Q: The target is the Holliday junction branch migration complex subunit RuvA from Bacteroidota, with this sequence: MYEYFNGKLAYKAPTHVIIDVSGIGYYVHISLYTFSQIKDQENCKLFISLQVREDSHTLYGFATEGEKKLFENLISVSGIGPNTGRMILSSNTPDEIQSAIVNGQVALIQKIKGIGPKTAQRLILELQDKLKKQGVEALSMPVRSQSIPDEALSALVMLGFNKPAAEKVLSAILKTEGELTVEDMIKLALKRL

The starting minibinder is: HFPPRNYGGDVSDAEFTRELRRLLRYYRWLRRHGLFTRRAYRELARQLRQLVRAWRRWLRRNQ

Structure prediction before any mutation:
Amino acid sequence: MYEYFNGKLAYKAPTHVIIDVSGIGYYVHISLYTFSQIKDQENCKLFISLQVREDSHTLYGFATEGEKKLFENLISVSGIGPNTGRMILSSNTPDEIQSAIVNGQVALIQKIKGIGPKTAQRLILELQDKLKKQGVEALSMPVRSQSIPDEALSALVMLGFNKPAAEKVLSAILKTEGELTVEDMIKLALKRL
Amino acid sequence: HFPPRNYGGDVSDAEFTRELRRLLRYYRWLRRHGLFTRRAYRELARQLRQLVRAWRRWLRRNQ
């Protein structure tokens, strides 16, 4: 049973990493989503799910605790093994697959390799209420977030602005302007950039 | 499918807000449905750049 590994990133590929923890190199399977979240840094922290099967002990790694929990929920569904769970999180972000399950989007889930109609329906049937309750709990968090909206940052990066510079300007706007639409945030940022 | 638009002329401040909202809805839709591919990124980026250039032309004329 492992909660997380925090160590040196010895190797990184789209499919796995090797994390050196006090001289022990752990081979950790990852999704494409997790791969995209790993910074090019010496140190790396991944949340771990150890999967024990007949002839294998396999480590799966995640960028966040929420991604790990979602993976474990997904593979609890009959017909979804650990590798299929990794493929789900390689085709979709955690938020996208949670939304698809909560909203009963069978067709979206069926497009994922290794998921047929029965499995997609079963995934929704078994997880929909669980993920709705988790979503309600998240909504009880403080509404006044100081975080930069993903849509605003992504738009500025798509326009060709430096990501740290865009983050700095958007943060300044959040501090001074209070509640703004994403559109107004982008407009103000573009005037300052 | 989300049809592209041509922003060859000036785009007023109100039109910019409306069109930006449309592109952001498209971005959210792509993310929600797992369709935010490299091709989708390039197309969205192209439309955003055209829209911003058209809006900046309008801003210069209305200084």
């Amino acid at each position: 049973m492992y909660e997380y590994f925090n160590g040196k990133l010895a190797y990184k590929a789209p499919t796995h990493v090797i994390i050196d923890v006090s001289g022990i190199g752990y081979y950790v399977h990852i999704s494409l989503y997790t791969f995209s979240q790993i910074k090019d840094q010496e140190n790396c922290k991944l949340f771990i799910s150890l999967q024990v099967r007949e002839d294998s002990h396999t480590l799966y790694g995640f960028a966040t605790e929420g991604e790990k929990k979602l993976f474990e929920n997904l593979i609890s569904v009959s017909g979804i093994g650990p590798n299929t769970g990794r493929m789900i999180l390689s085709s979709n972000t955690p938020d996208e697959i949670q939304s698809a399950i909560v909203n009963g989007q069978v067709a979206l889930i069926q497009k994922i390799k290794g998921i047929g109609p029965k499995t997609a329906q079963r995934l929704i049937l078994e997880l929909q209420d669980k993920l709705k309750k988790q979503g309600v709990e998240a909504l009880s968090m403080p509404v006044r977030s100081q975080s930069i909206p993903d849509e605003a940052l992504s738009a500025l990066v798509m326009l060709g602005f430096n990501k740290p510079a865009a983050e700095k300007v958007l943060s300044a706007i959040l501090k001074t302007e209070g509640e703004l639409t994403v559109e107004d945030m982008i407009k103000l940022a573009l005037k300052r950039l | 499918h989300f049809p592209p638009r041509n922003y060859g002329g000036d785009v007023s401040d109100a039109e910019f807000t409306r069109e930006l909202r449309r592109l952001l809805r498209y971005y959210r839709w792509l993310r929600r449905h797992g369709l935010f591919t490299r091709r989708a990124y390039r197309e969205l980026a192209r439309q955003l750049r055209q829209l911003v250039r058209a809006w900046r032309r309008w801003l210069r004329r209305n200084q």

A: All structures and outcomes here come from computational prediction, and none is measured.

Q: What does T17Y/R21K do in the binder's first helix?

A: It is expected to reduce affinity. In the template, T17 hydrogen-bonds to the target's K187, while R21 lies against the target's E183 and forms a salt bridge with it. Tyrosine may be too long for the first role, and lysine keeps the charge but offers fewer hydrogen bonds. The mutant has no reliable placement, so these are inferences.

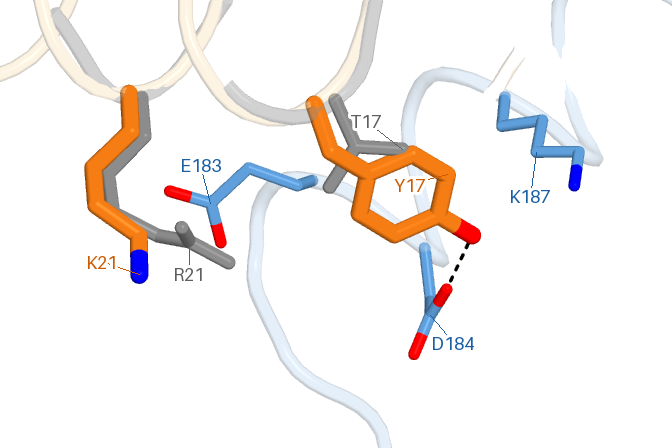
T17Y/R21K near target residues E183, D184 and K187, with old side chains gray, new ones orange and the target's blue. Only one of the repeated predictions is pictured each time, with dashes for its possible hydrogen bonds; the discussion ignores those that don't recur across predictions.

Q: What about F16Y/Y41E/V52I/W55E?

A: Predicted affinity falls sharply, and the binding position becomes uncertain. The template's F16 touches target K187, Y41 meets M158, V52 meets L159 and L190, and W55 covers K187, L190 and K191. Replacing two aromatic rings with glutamates probably strips away useful nonpolar surface, though the four mutations cannot be judged separately.

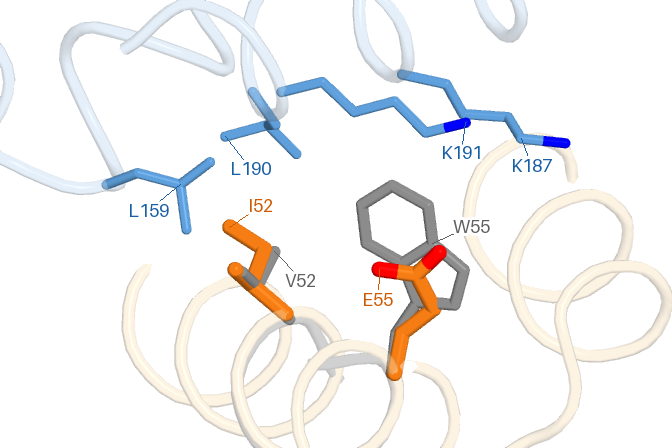
V52I and W55E overlaid on the template's pose, by target L159, K187, L190 and K191.

Q: And H33F/R49L, with one mutation in each helix?

A: This pair is predicted to be tolerated, with little change either way. Binder position 33 has no steady contact before or after. R49 hydrogen-bonds to the backbone of target M158 and touches L159, whereas leucine keeps only the L159 contact as the binder shifts. That hydrogen bond appears dispensable here, and the template stays.

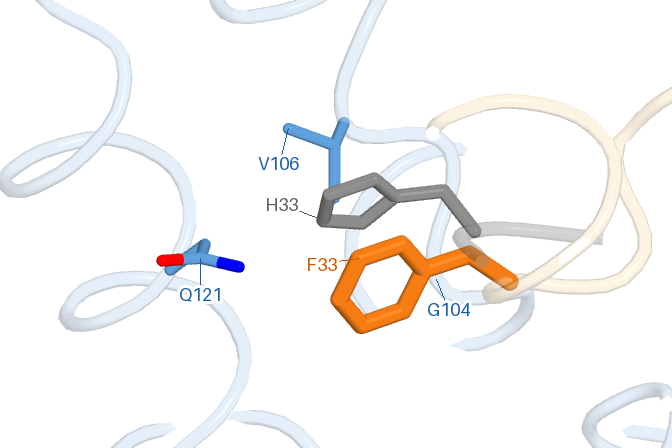
H33F with target G104, V106 and Q121, the old binder overlaid on the new pose.

Q: How does T17Y/L24N fare?

A: It is predicted to diminish binding greatly, leaving no dependable pose. Besides replacing the threonine that bonds to target K187, it removes a leucine nestled against target V182, E183 and I186. Asparagine suits that largely nonpolar patch poorly, which may explain why the loss exceeds that of the earlier T17Y mutant.

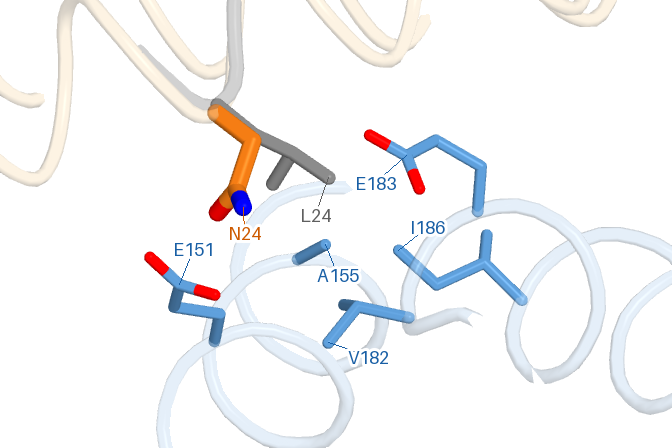
L24N overlaid on the template's pose, near target V182, E183 and I186.

Q: What happens with L20H/L44F?

A: Predicted affinity drops steeply, and the mutant cannot be placed with confidence. The template's L20 rests on target E183 and I186, and L44 on M158. Histidine adds polarity and phenylalanine adds bulk, so either could spoil a close nonpolar fit.

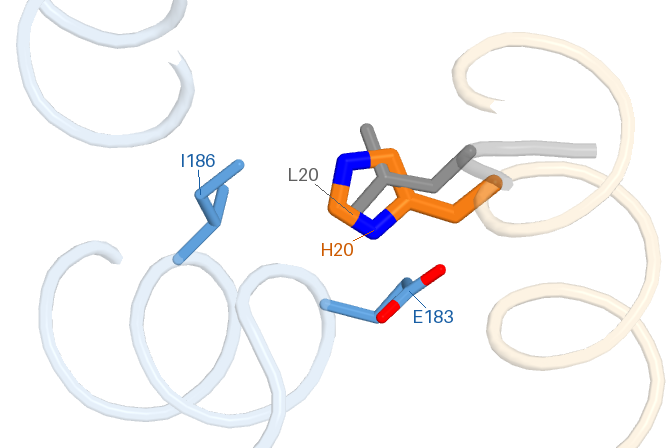
L20H beside target E183 and I186.

Q: And R31N/G34T, where the first helix runs into the loop?

A: That mutant is expected to reduce affinity. R31 forms a salt bridge with target D150, but the shorter, neutral asparagine finds no steady partner, and the binder moves. Position 34 makes no lasting contact as glycine or threonine. The lost charge pair is a plausible cause, although an effect on the loop is also possible.

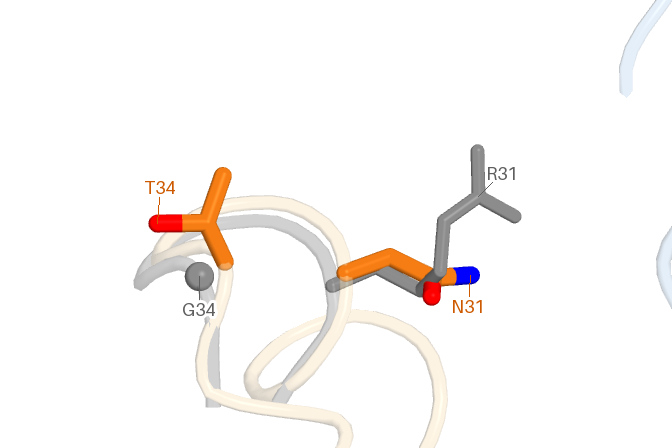
R31N/G34T with the old binder overlaid on the new pose and no target residue close enough to draw.

Q: What comes of Y27R/G34R?

A: It is predicted to boost binding and becomes the template. Y27 lies against target E151, S154 and M158 and hydrogen-bonds to S154. In the shifted pose, R27 keeps just the hydrogen bond, and R34 has no steady contact. Extra positive charge near the target's acidic residues might help, but the contacts do not explain the gain.

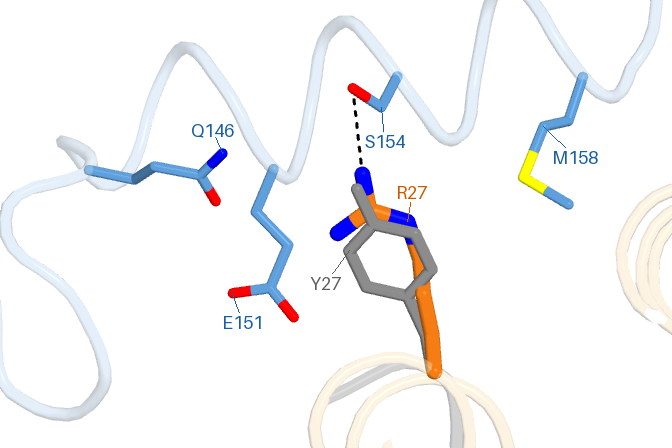
Y27R among target Q146, E151, S154 and M158, the old binder overlaid on the new pose.

Q: What does L20F/L24D do to this template?

A: A large fall in affinity is predicted, with no trustworthy pose. Both leucines touch target E183 and I186, and L24 also reaches V182. Aspartate would put a negative charge on a nonpolar patch beside E183, while phenylalanine may not fit. Every mutant replacing either leucine so far fares much worse, though each carries a second mutation.

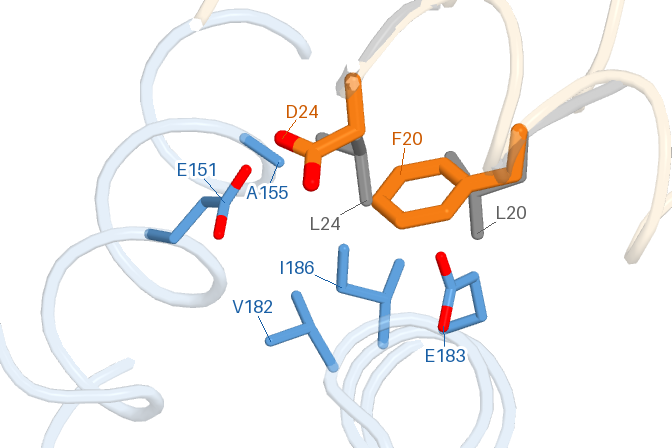
L20F/L24D overlaid on the template's pose, near target V182, E183 and I186.

Q: How about L48Y/R56K in the second helix?

A: This is predicted to be damaging. Tyrosine keeps L48's contacts with target M158 and L159 and adds A155. As the binder shifts, its L24 also meets target E151 and its R27 settles against S154. However, R56's hydrogen bond to the backbone of target L190 is lost, and lysine only grazes that residue. The added contacts evidently do not make up for a looser hold on L190 or a possibly awkward ring.

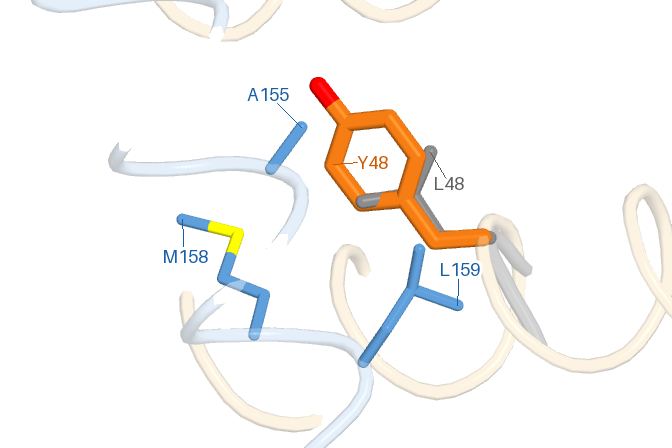
L48Y by target A155, M158 and L159, the old binder overlaid on the new pose.

Q: And L48M/R56F, at the same positions?

A: The pair is expected to enhance affinity, and both mutations carry forward. Methionine retains the contacts with target M158 and L159 in an adjusted pose, while phenylalanine trades the backbone hydrogen bond for nonpolar contact with L190. A flexible chain at 48 and a ring at 56 plausibly suit this greasy surface, but neither can take sole credit.

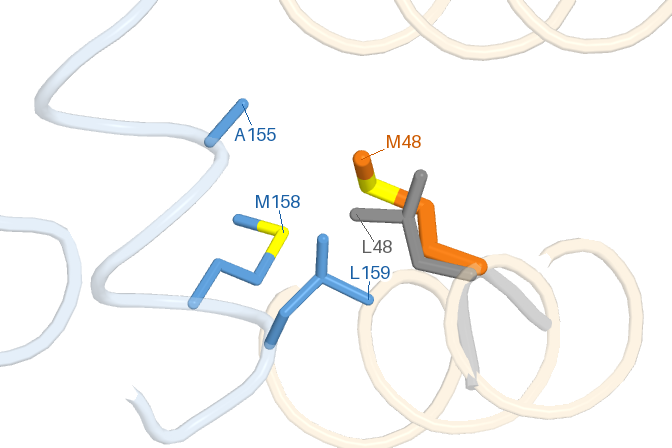
L48M by target A155, M158 and L159, the old binder overlaid on the new pose.

Q: What is the effect of F36W/R39K?

A: Predicted affinity falls. Tryptophan in the binder's loop still touches target M158, as phenylalanine does, and position 39 has no steady contact either way. Elsewhere, the binder's R31 loses a contact it makes with target Q146 in the current template, so the larger ring may disturb its surroundings.

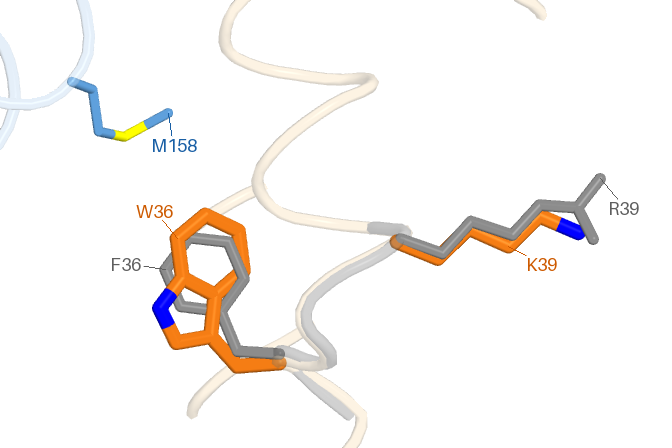
F36W beside target M158, the old binder overlaid on the new pose.

Q: What about D13W/R21Y/R32I/R34Y?

A: It is predicted to be severely damaging, and the pose is uncertain. The mutant gives up two salt bridges, from binder D13 to target K187 and from binder R21 to target E183. It also replaces R32, which brushes target D95, and R34, which in this template touches D95 and S99. Losing complementary charges is a likely cause, with no single mutation isolated.

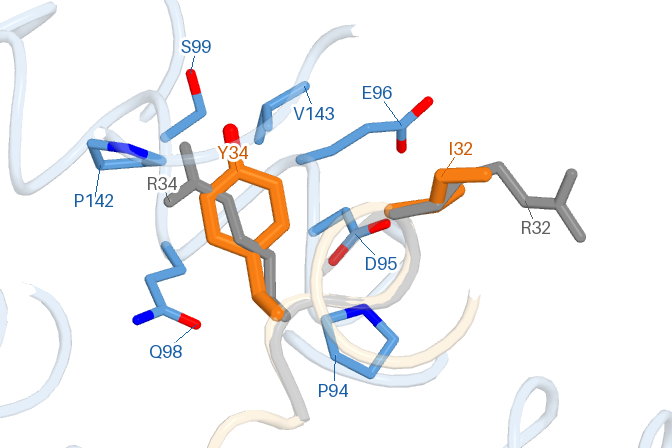
R32I and R34Y overlaid on the template's pose, near target D95, S99, P142 and V143.

Q: And R21E/A45K?

A: This mutant is expected to reduce affinity substantially. The binder shifts, and E21 hydrogen-bonds to target Y11 in place of arginine's salt bridge with E183. A45 touches target M158, but lysine makes no steady contact, and the binder's F36 loses M158 too. Repulsion from E183 and crowding at M158 could both contribute.

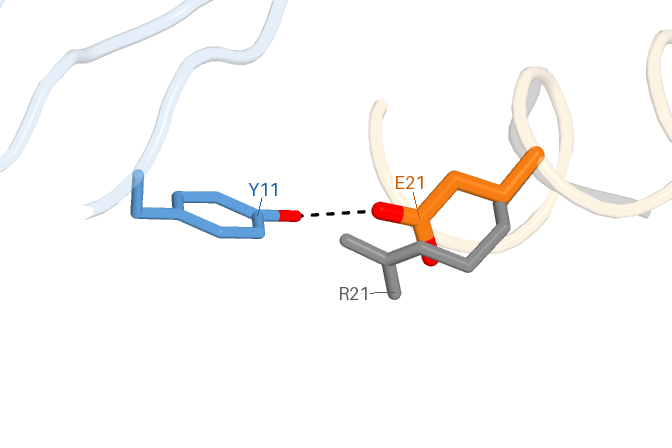
R21E with target Y11, the old binder overlaid on the new pose.

Q: What does P3H/R34G change?

A: Predicted affinity is essentially unchanged, so the template stays. Binder position 3 has no steady contact in either form. Restoring glycine at 34 removes the contacts with target D95 and S99 and comes with a shift in pose, suggesting that those contacts add little.

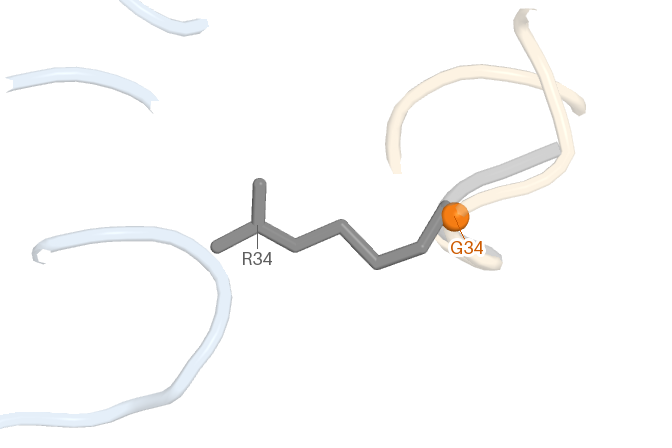
R34G with the old binder overlaid on the new pose and no target residue close enough to draw.

Q: How does P4Y/R5H/W29Y/R34G fare?

A: It is predicted to be advantageous and becomes the template. Binder positions 4 and 5 in the N-terminal loop, and 29 in the first helix, make no steady target contact before or after. R34G again gives up target D95 and S99, and the pose shifts. The contacts leave the gain unexplained, though the earlier neutral result with R34G points toward the other mutations.

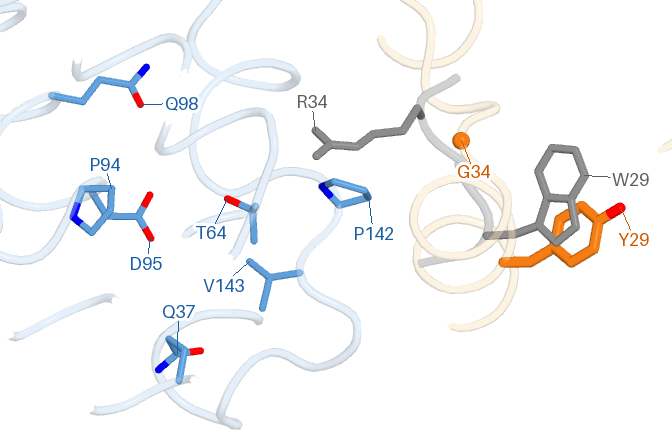
R34G and W29Y with nearby target residues including D95, Q98, P142 and V143.

Q: Which design is best overall?

A: That last mutant, with a confidently modelled interface and predicted binding far better than the start. It carries P4Y/R5H/Y27R/W29Y/L48M/R56F, with glycine back at 34: HFPYHNYGGDVSDAEFTRELRRLLRYRRYLRRHGLFTRRAYRELARQMRQLVRAWFRWLRRNQ

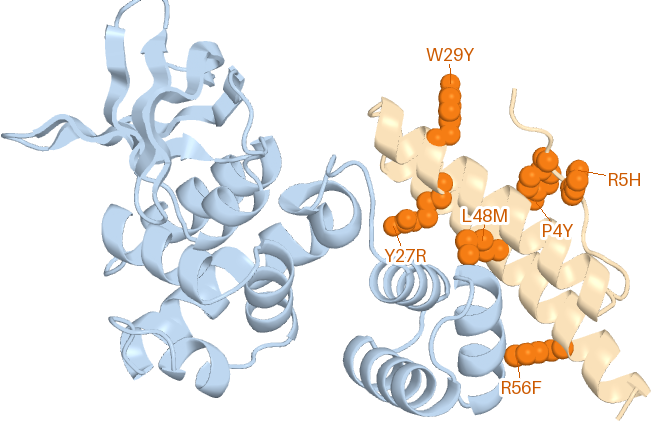
The final complex, with the target pale blue, the binder pale orange and side chains that differ from the start as orange spheres.

Q: What does this target want from a binder?

A: The predictions favor a nonpolar core with complementary charges around it. Binder L20 and L24 cover the patch around target I186. F36, Y41, L44, A45 and M48 surround target M158, while M48, R49 and V52 meet L159. V52, W55 and F56 cover target L190, and F16 and W55 lie along K187. Leucine is favored at 20 and 24, a small residue at 45, and methionine at 48 paired with phenylalanine at 56.

On the polar side, the favored design keeps salt bridges from binder D13, R21 and R28 to target K187, E183 and E151, respectively. T17 hydrogen-bonds to K187, and R27 and R31 to Q146.

Since the mutations all come in groups, the warnings for individual positions are inferences. The predictions argue against polar or charged replacements in the core, larger rings at 20, 36, 44 or 48, and giving up the arginine at 21 or 31.